Edits to a minibinder against a putative bacterial acyl-CoA thioester hydrolase

The binder covered the exposed edge of a beta sheet on this putative bacterial acyl-CoA thioester hydrolase, together with a largely nonpolar patch on the sheet's face and part of a neighbouring helix. A strand of the 68-residue binder paired with the edge, while its helices and N-terminal loop lay over the surfaces alongside. All structures here were computed, and every change in binding is a prediction rather than a measurement.

Target sequence: MTDNIVPSPQATPAPEGGLPQDKELVLRVIPMPADVNANGDIFGGWVMAQVDLAGSVIPARHMGGRFATVAVNQFLFKQPVKVGDLLSFFATLVRVGNTSITVQVEVWAERQRPHYQCVKVTEATLTYVAIDEQGRPRPVPRPPTTAPEGNATA

Starting binder sequence: DVNLNFEAKNGTLIVFVDPDELEKIIDSTETLDEIYEKKKEYIKKVYKDDPKALKDALMILEYLKKNQ

Each candidate was made from the template, meaning the best design so far, and compared with it. Target residues are marked as such, and all others belong to the binder.

The first candidate carried N10D, in a loop where the asparagine rested against target K78. Predicted affinity was essentially unchanged, and the starting design remained the template. The aspartate kept the same contact but formed no salt bridge, which may be why an opposite charge beside the lysine brought nothing.

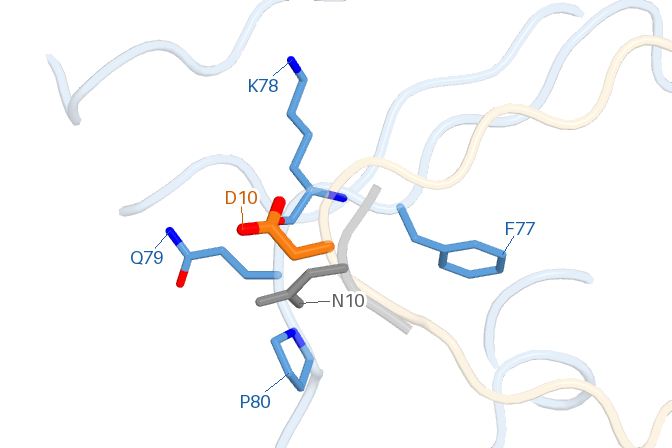
N10D beside target F77, K78, Q79 and P80, with the old side chain in gray, the new one in orange and the target residues in blue. These views use one predicted model apiece and draw its polar contacts as dashes; a bond that most other predictions lack is treated as absent in the text.

F6Q and D27Q came together. The ring of F6 reached from the N-terminal loop to target G44, G45, M48 and F77, while D27, in the first helix, only grazed target N98. The pair was expected to hurt and was dropped. The candidate could not be placed reliably on the target. Glutamine seemed a poor substitute for a flat ring on that nonpolar surface, though D27Q could also have been responsible.

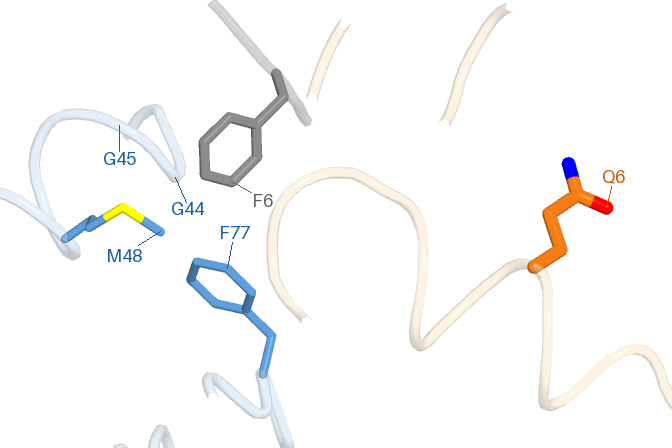
F6Q laid onto the template's pose, with target G44, G45, M48 and F77.

The next candidate combined F6H, T12F and L32F. F6 occupied that same surface, and T12 made a backbone hydrogen bond with target F77. L32, in the second helix, lay against target A68 and I131 and shared a backbone hydrogen bond with target G135. Predicted affinity decreased sharply, and the edits were discarded. No dependable pose emerged. Histidine may have been too polar, or phenylalanine too bulky for the leucine's site, but the effects could not be separated.

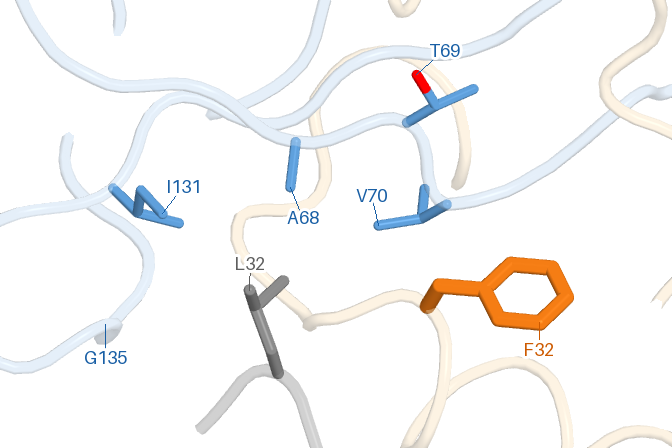
L32F laid onto the template's pose, with target A68, T69, V70, I131 and G135.

L32F was then paired with P19V, replacing a first-helix proline that brushed target R95. This combination was expected to hurt badly, so the template stood. Its placement was again uncertain. Two large losses sharing L32F suggested that a rigid ring fitted poorly beside target A68 and I131, although that edit was never tried alone.

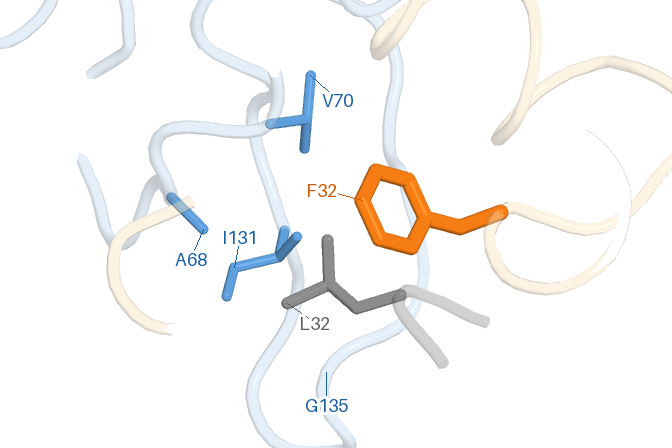
L32F superimposed on the template's pose, near target A68, V70, I131 and G135.

N10Q and Y36V changed the asparagine beside target K78 and a second-helix tyrosine that leaned on target V70 and hydrogen-bonded to the backbone of target T69. A large decrease in predicted affinity ruled the pair out, and there was no trustworthy pose to inspect. Valine lacks tyrosine's reach and hydroxyl, and its beta-branching is unfavorable in helices, so it may have disturbed this one. A contribution from N10Q could not be excluded.

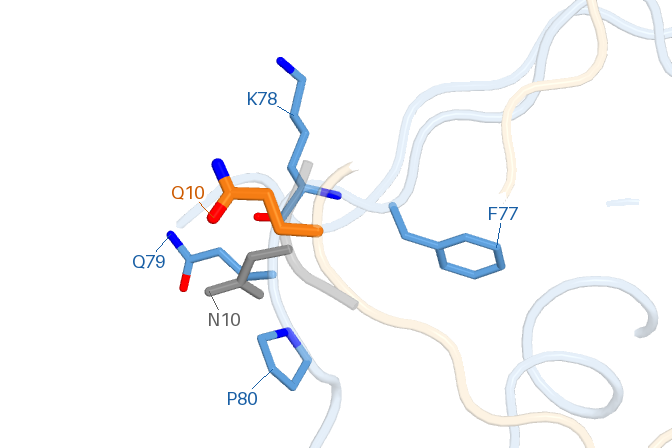
N10Q near target F77, K78, Q79 and P80.

D27L, on its own, replaced the aspartate that skimmed target N98. Predicted affinity decreased, and D27 was retained. The binder's position could not be settled, and so faint an original contact did not explain the loss. Perhaps a nonpolar side chain was unsuited to the rim of the interface.

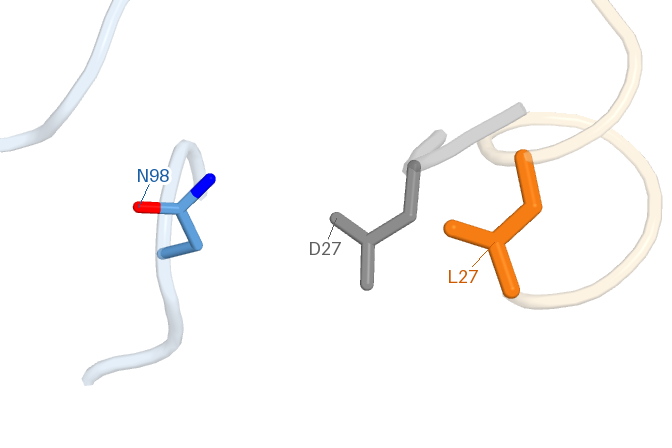
D27L next to target N98.

D1S and F16E followed. D1 had no lasting contact with the target, and F16, in the binder's strand, lay against target Q74. The edits were expected to help, and this candidate became the template. S1 stayed free, whereas E16 hydrogen-bonded to the backbone of target V72 and paired its own backbone with that of target N73. The backbone of V17 also gained a hydrogen bond to target N73. A polar residue plausibly suited this amide-rich edge better than a ring, though D1S may have contributed.

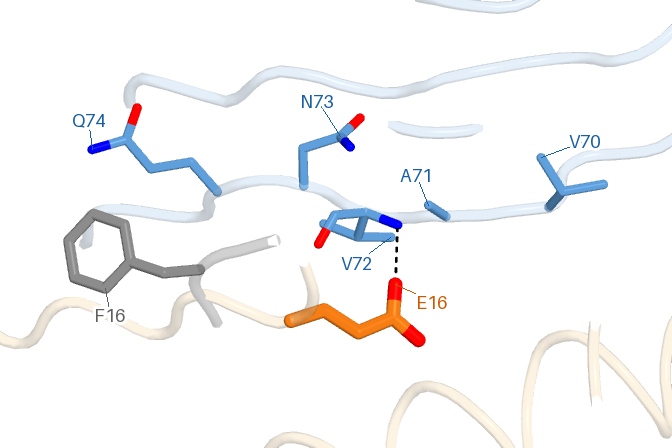
F16E along target V70, A71, V72, N73 and Q74.

I14L and P19D were made on the new template, where I14 paired with the backbone of target F75 and P19 touched target N73. Predicted affinity held level, and neither was kept. L14 made backbone hydrogen bonds with target Q74 and F75, and D19 hydrogen-bonded to target N73. These gains may have been offset as N10 left target K78 and E16 lost its backbone bond with target N73.

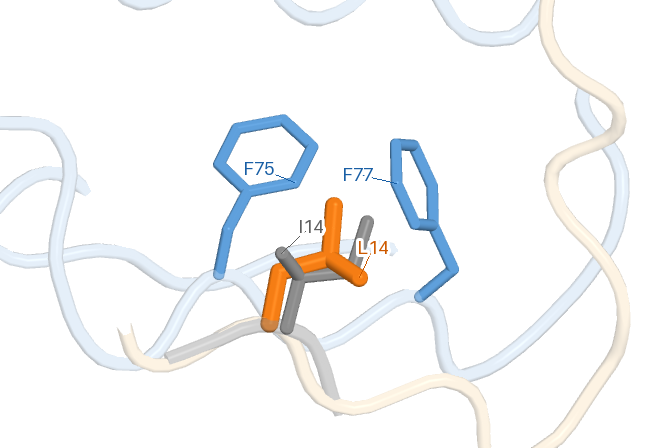
I14L beside target F75 and F77.

V15A shortened a strand residue that had only glancing contact with target N73 and Q74. It was expected neither to help nor to hurt, and valine stayed. Alanine approached the same residues just as lightly, while T12 stopped resting on target F77. The valine side chain apparently contributed little in this template.

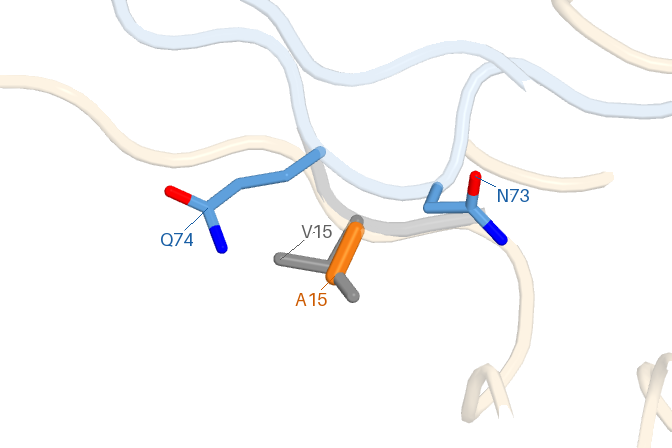
V15A near target N73 and Q74.

L13F and P19N altered a strand leucine lying across target Q74 and L76, and the proline against target N73. There was no appreciable change in predicted affinity, so the template remained. F13 made a backbone hydrogen bond with target F75, N19 hydrogen-bonded to target N73 and touched target R95, and Y63 reached target A49. However, N10 parted from target K78 and T12 lost its backbone bond with target F77, suggesting an even exchange.

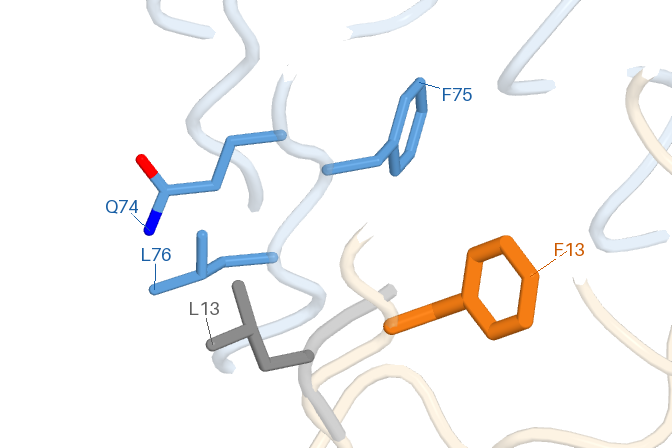
L13F with target Q74, F75 and L76.

N10E and K66E introduced glutamates beside target K78 and at a third-helix position with no regular target contact. Predicted affinity increased, and both were carried forward. E10 still rested on target K78, and Y63 lost contact with target M48, so the contacts did not account for the gain. A more negative binder might have complemented nearby basic target residues, but the neutral result for N10D argued against charge at position 10 being enough.

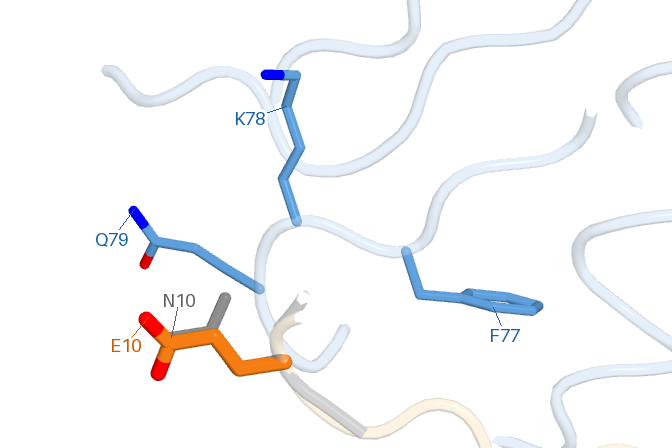
N10E beside target F77, K78 and Q79.

L22I changed a first-helix leucine seated on target V70, A71 and T127. This single edit was expected to help, and it entered the template. Isoleucine touched the same residues, and Y63 came against target A49. With size and hydrophobicity conserved, the likely reason was shape: branching nearer the backbone may have fitted these small side chains more closely.

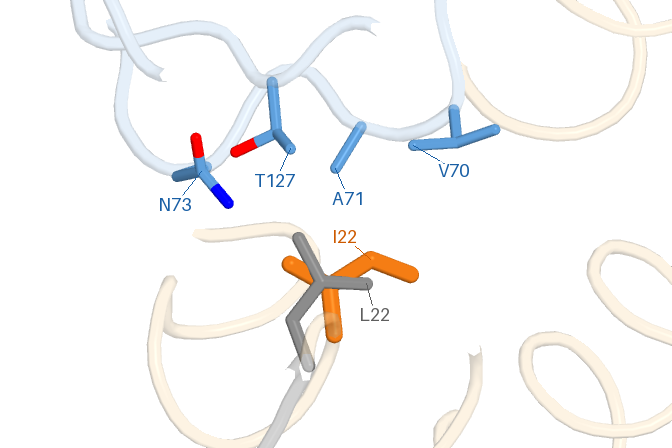
L22I among target V70, A71, N73 and T127.

L4F and E16K replaced a loop leucine on target G45 and M48, and the glutamate bonded to target V72 and N73. Predicted affinity scarcely moved, and the pair was set aside. F4 kept the leucine's contacts and added backbone hydrogen bonds with target G44 and G45, while V2 engaged target G45 and W46. K16 lacked the glutamate's bonds, and F6, A8 and T12 no longer pressed on target F77. The binder seemed to have traded one grip for another.

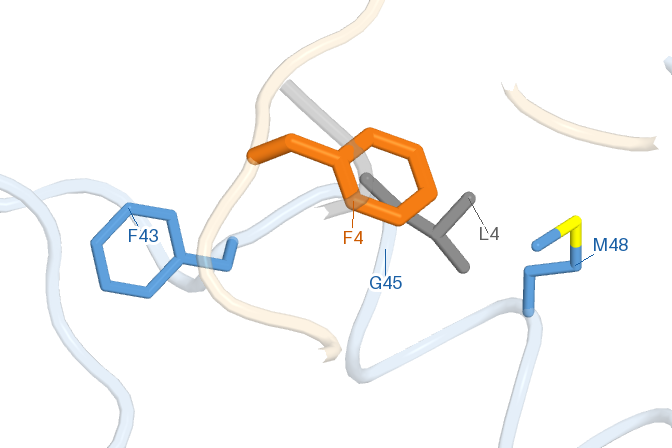
L4F near target F43, G45 and M48.

L13K, I14L and V17L all fell in the strand. L13 had covered target Q74 and L76, while the backbones of I14 and V17 bonded to target F75 and N73, respectively. The set was expected to make little difference and was not adopted. K13 made only faint contact, but L14 and L17 maintained strand pairing, L14 leaned on target F75, and V15 engaged target V72, Q74 and F75. Possibly balancing this, F6 left target F77 and E16 lost its hydrogen bonds.

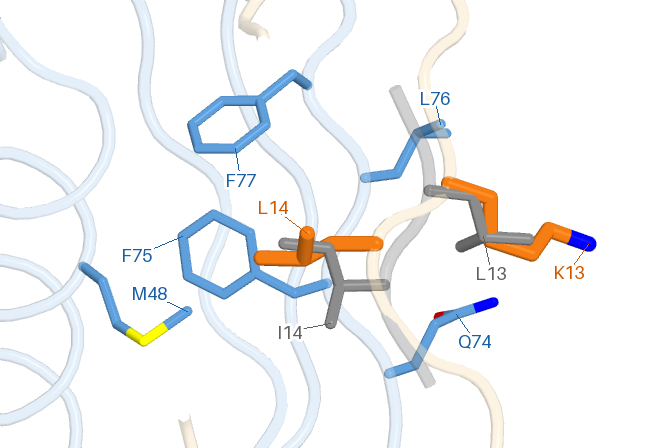
I14L and L13K with target M48, Q74, F75, L76 and F77.

A8M and Y36S changed a loop alanine touching target F77 and the tyrosine at target T69 and V70. Predicted affinity stayed about the same, leaving the template in place. M8 spread over target I42, G44 and F77, whereas S36 had no stable contact. L32 gained contact with target I131, and Q68 hydrogen-bonded to the backbone of target T69. These additions may have compensated for the tyrosine, which was evidently dispensable in this setting.

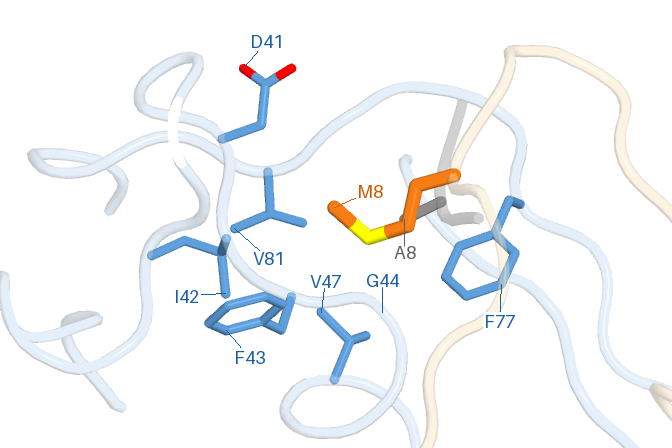
A8M amid target residues including I42, F43, G44 and F77.

E30D shortened a loop glutamate at the fringe of target R136 and P137. The predicted effect on affinity was negligible, and E30 was kept. Aspartate was similarly peripheral, and T12 ceased to lean on target F77. Keeping the same charge at a marginal site probably changed little that mattered.

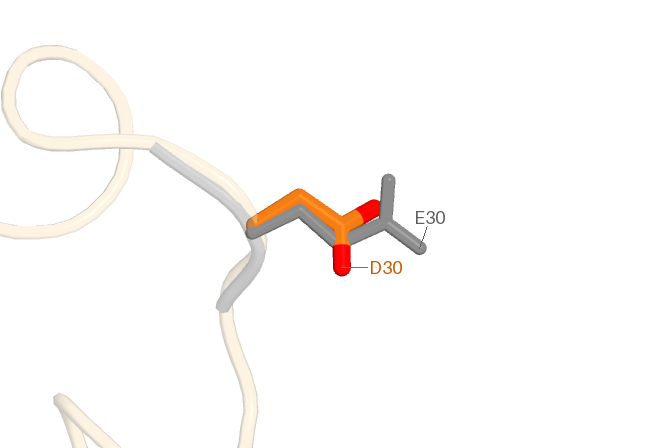
E30D, with no target residue close enough to be drawn.

D18E and D20G edited a loop aspartate that brushed target N73 and a first-helix aspartate salt-bridged to target R95. Predicted affinity neither increased nor decreased appreciably, and the template was retained. E18 remained marginal and G20 had no persistent contact. E23 took over the salt bridge to target R95, giving up its hydrogen bond to target S100, and L13 slipped off target Q74. Having another acid nearby likely cushioned the removal of D20.

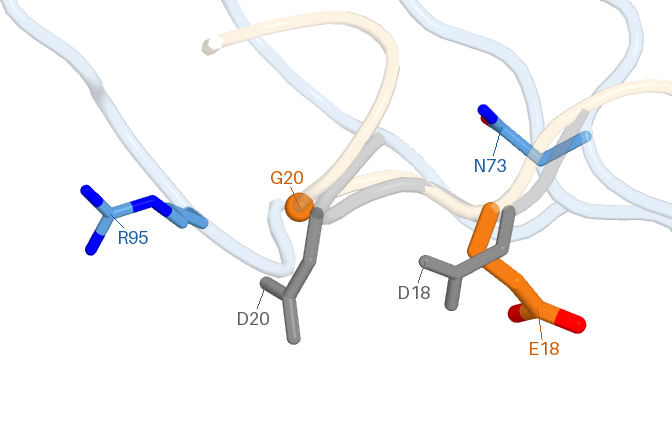
D18E and D20G near target N73 and R95.

E16D, V17L and K39N were combined. E16 had hydrogen-bonded to target V72 and N73, the backbone of V17 to target N73, and K39, in the second helix, to the backbone of target V70. Together they increased predicted affinity, and the candidate became the template. D16 only skimmed target N73 and Q74, L17 both paired with and rested against target N73, and N39 preserved the bond to target V70. E10, I14 and V15 gained contact with target Q79, F75 and V72, respectively, while F6, T12 and P19 lost packing against target M48, F77 and N73. A better-seated strand was a plausible cause, but no single edit could be credited.

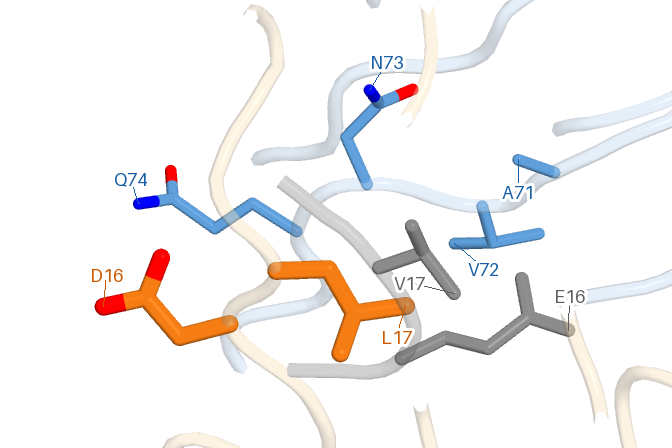
V17L and E16D along target A71, V72, N73 and Q74.

That candidate was the best overall, with predicted affinity far above that of the start and a confidently modelled interface. It differed from the starting binder by D1S, N10E, F16D, V17L, L22I, K39N and K66E.

Final binder sequence: SVNLNFEAKEGTLIVDLDPDEIEKIIDSTETLDEIYEKNKEYIKKVYKDDPKALKDALMILEYLKENQ

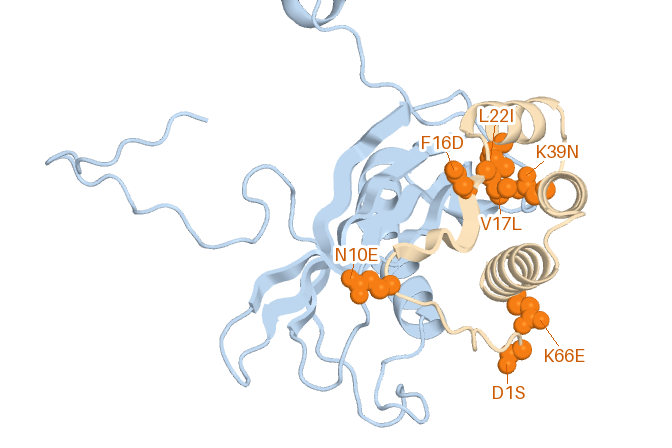
The whole final complex, with the target in pale blue, the binder in pale orange and the side chains that differ from the start as orange spheres.

Against this target, the predictions favored a strand, binder positions 11 to 17, paired through its backbone with the sheet edge from target N73 to K78. Aliphatic residues at 13, 14, 15 and 17 added packing, though several substitutions were tolerated. The better designs had an acidic residue at 16, which did not need a hydrogen bond of its own, and glutamates at 10 and 66, all introduced alongside other edits.

Around the strand, the favored side chains were mostly nonpolar: leucine at 4 on target G45 and M48, phenylalanine at 6 over target G44, G45, F75 and F77, and leucine at 32 on target A68 and I131. Isoleucine at 22, on target A71 and T127, was the only gain traced to a single edit. I26, I35, I60 and L64 extended this nonpolar cover but were never varied. The favored polar contacts were an acid at 20 or 23 near target R95, and hydrogen-bond donors, here Y36 and N39, facing the backbone of target T69 and V70.

The predictions argued against leucine at 27. Less certainly, since these edits never came alone, they also disfavored a polar residue at 6, phenylalanine at 32 and valine at 36.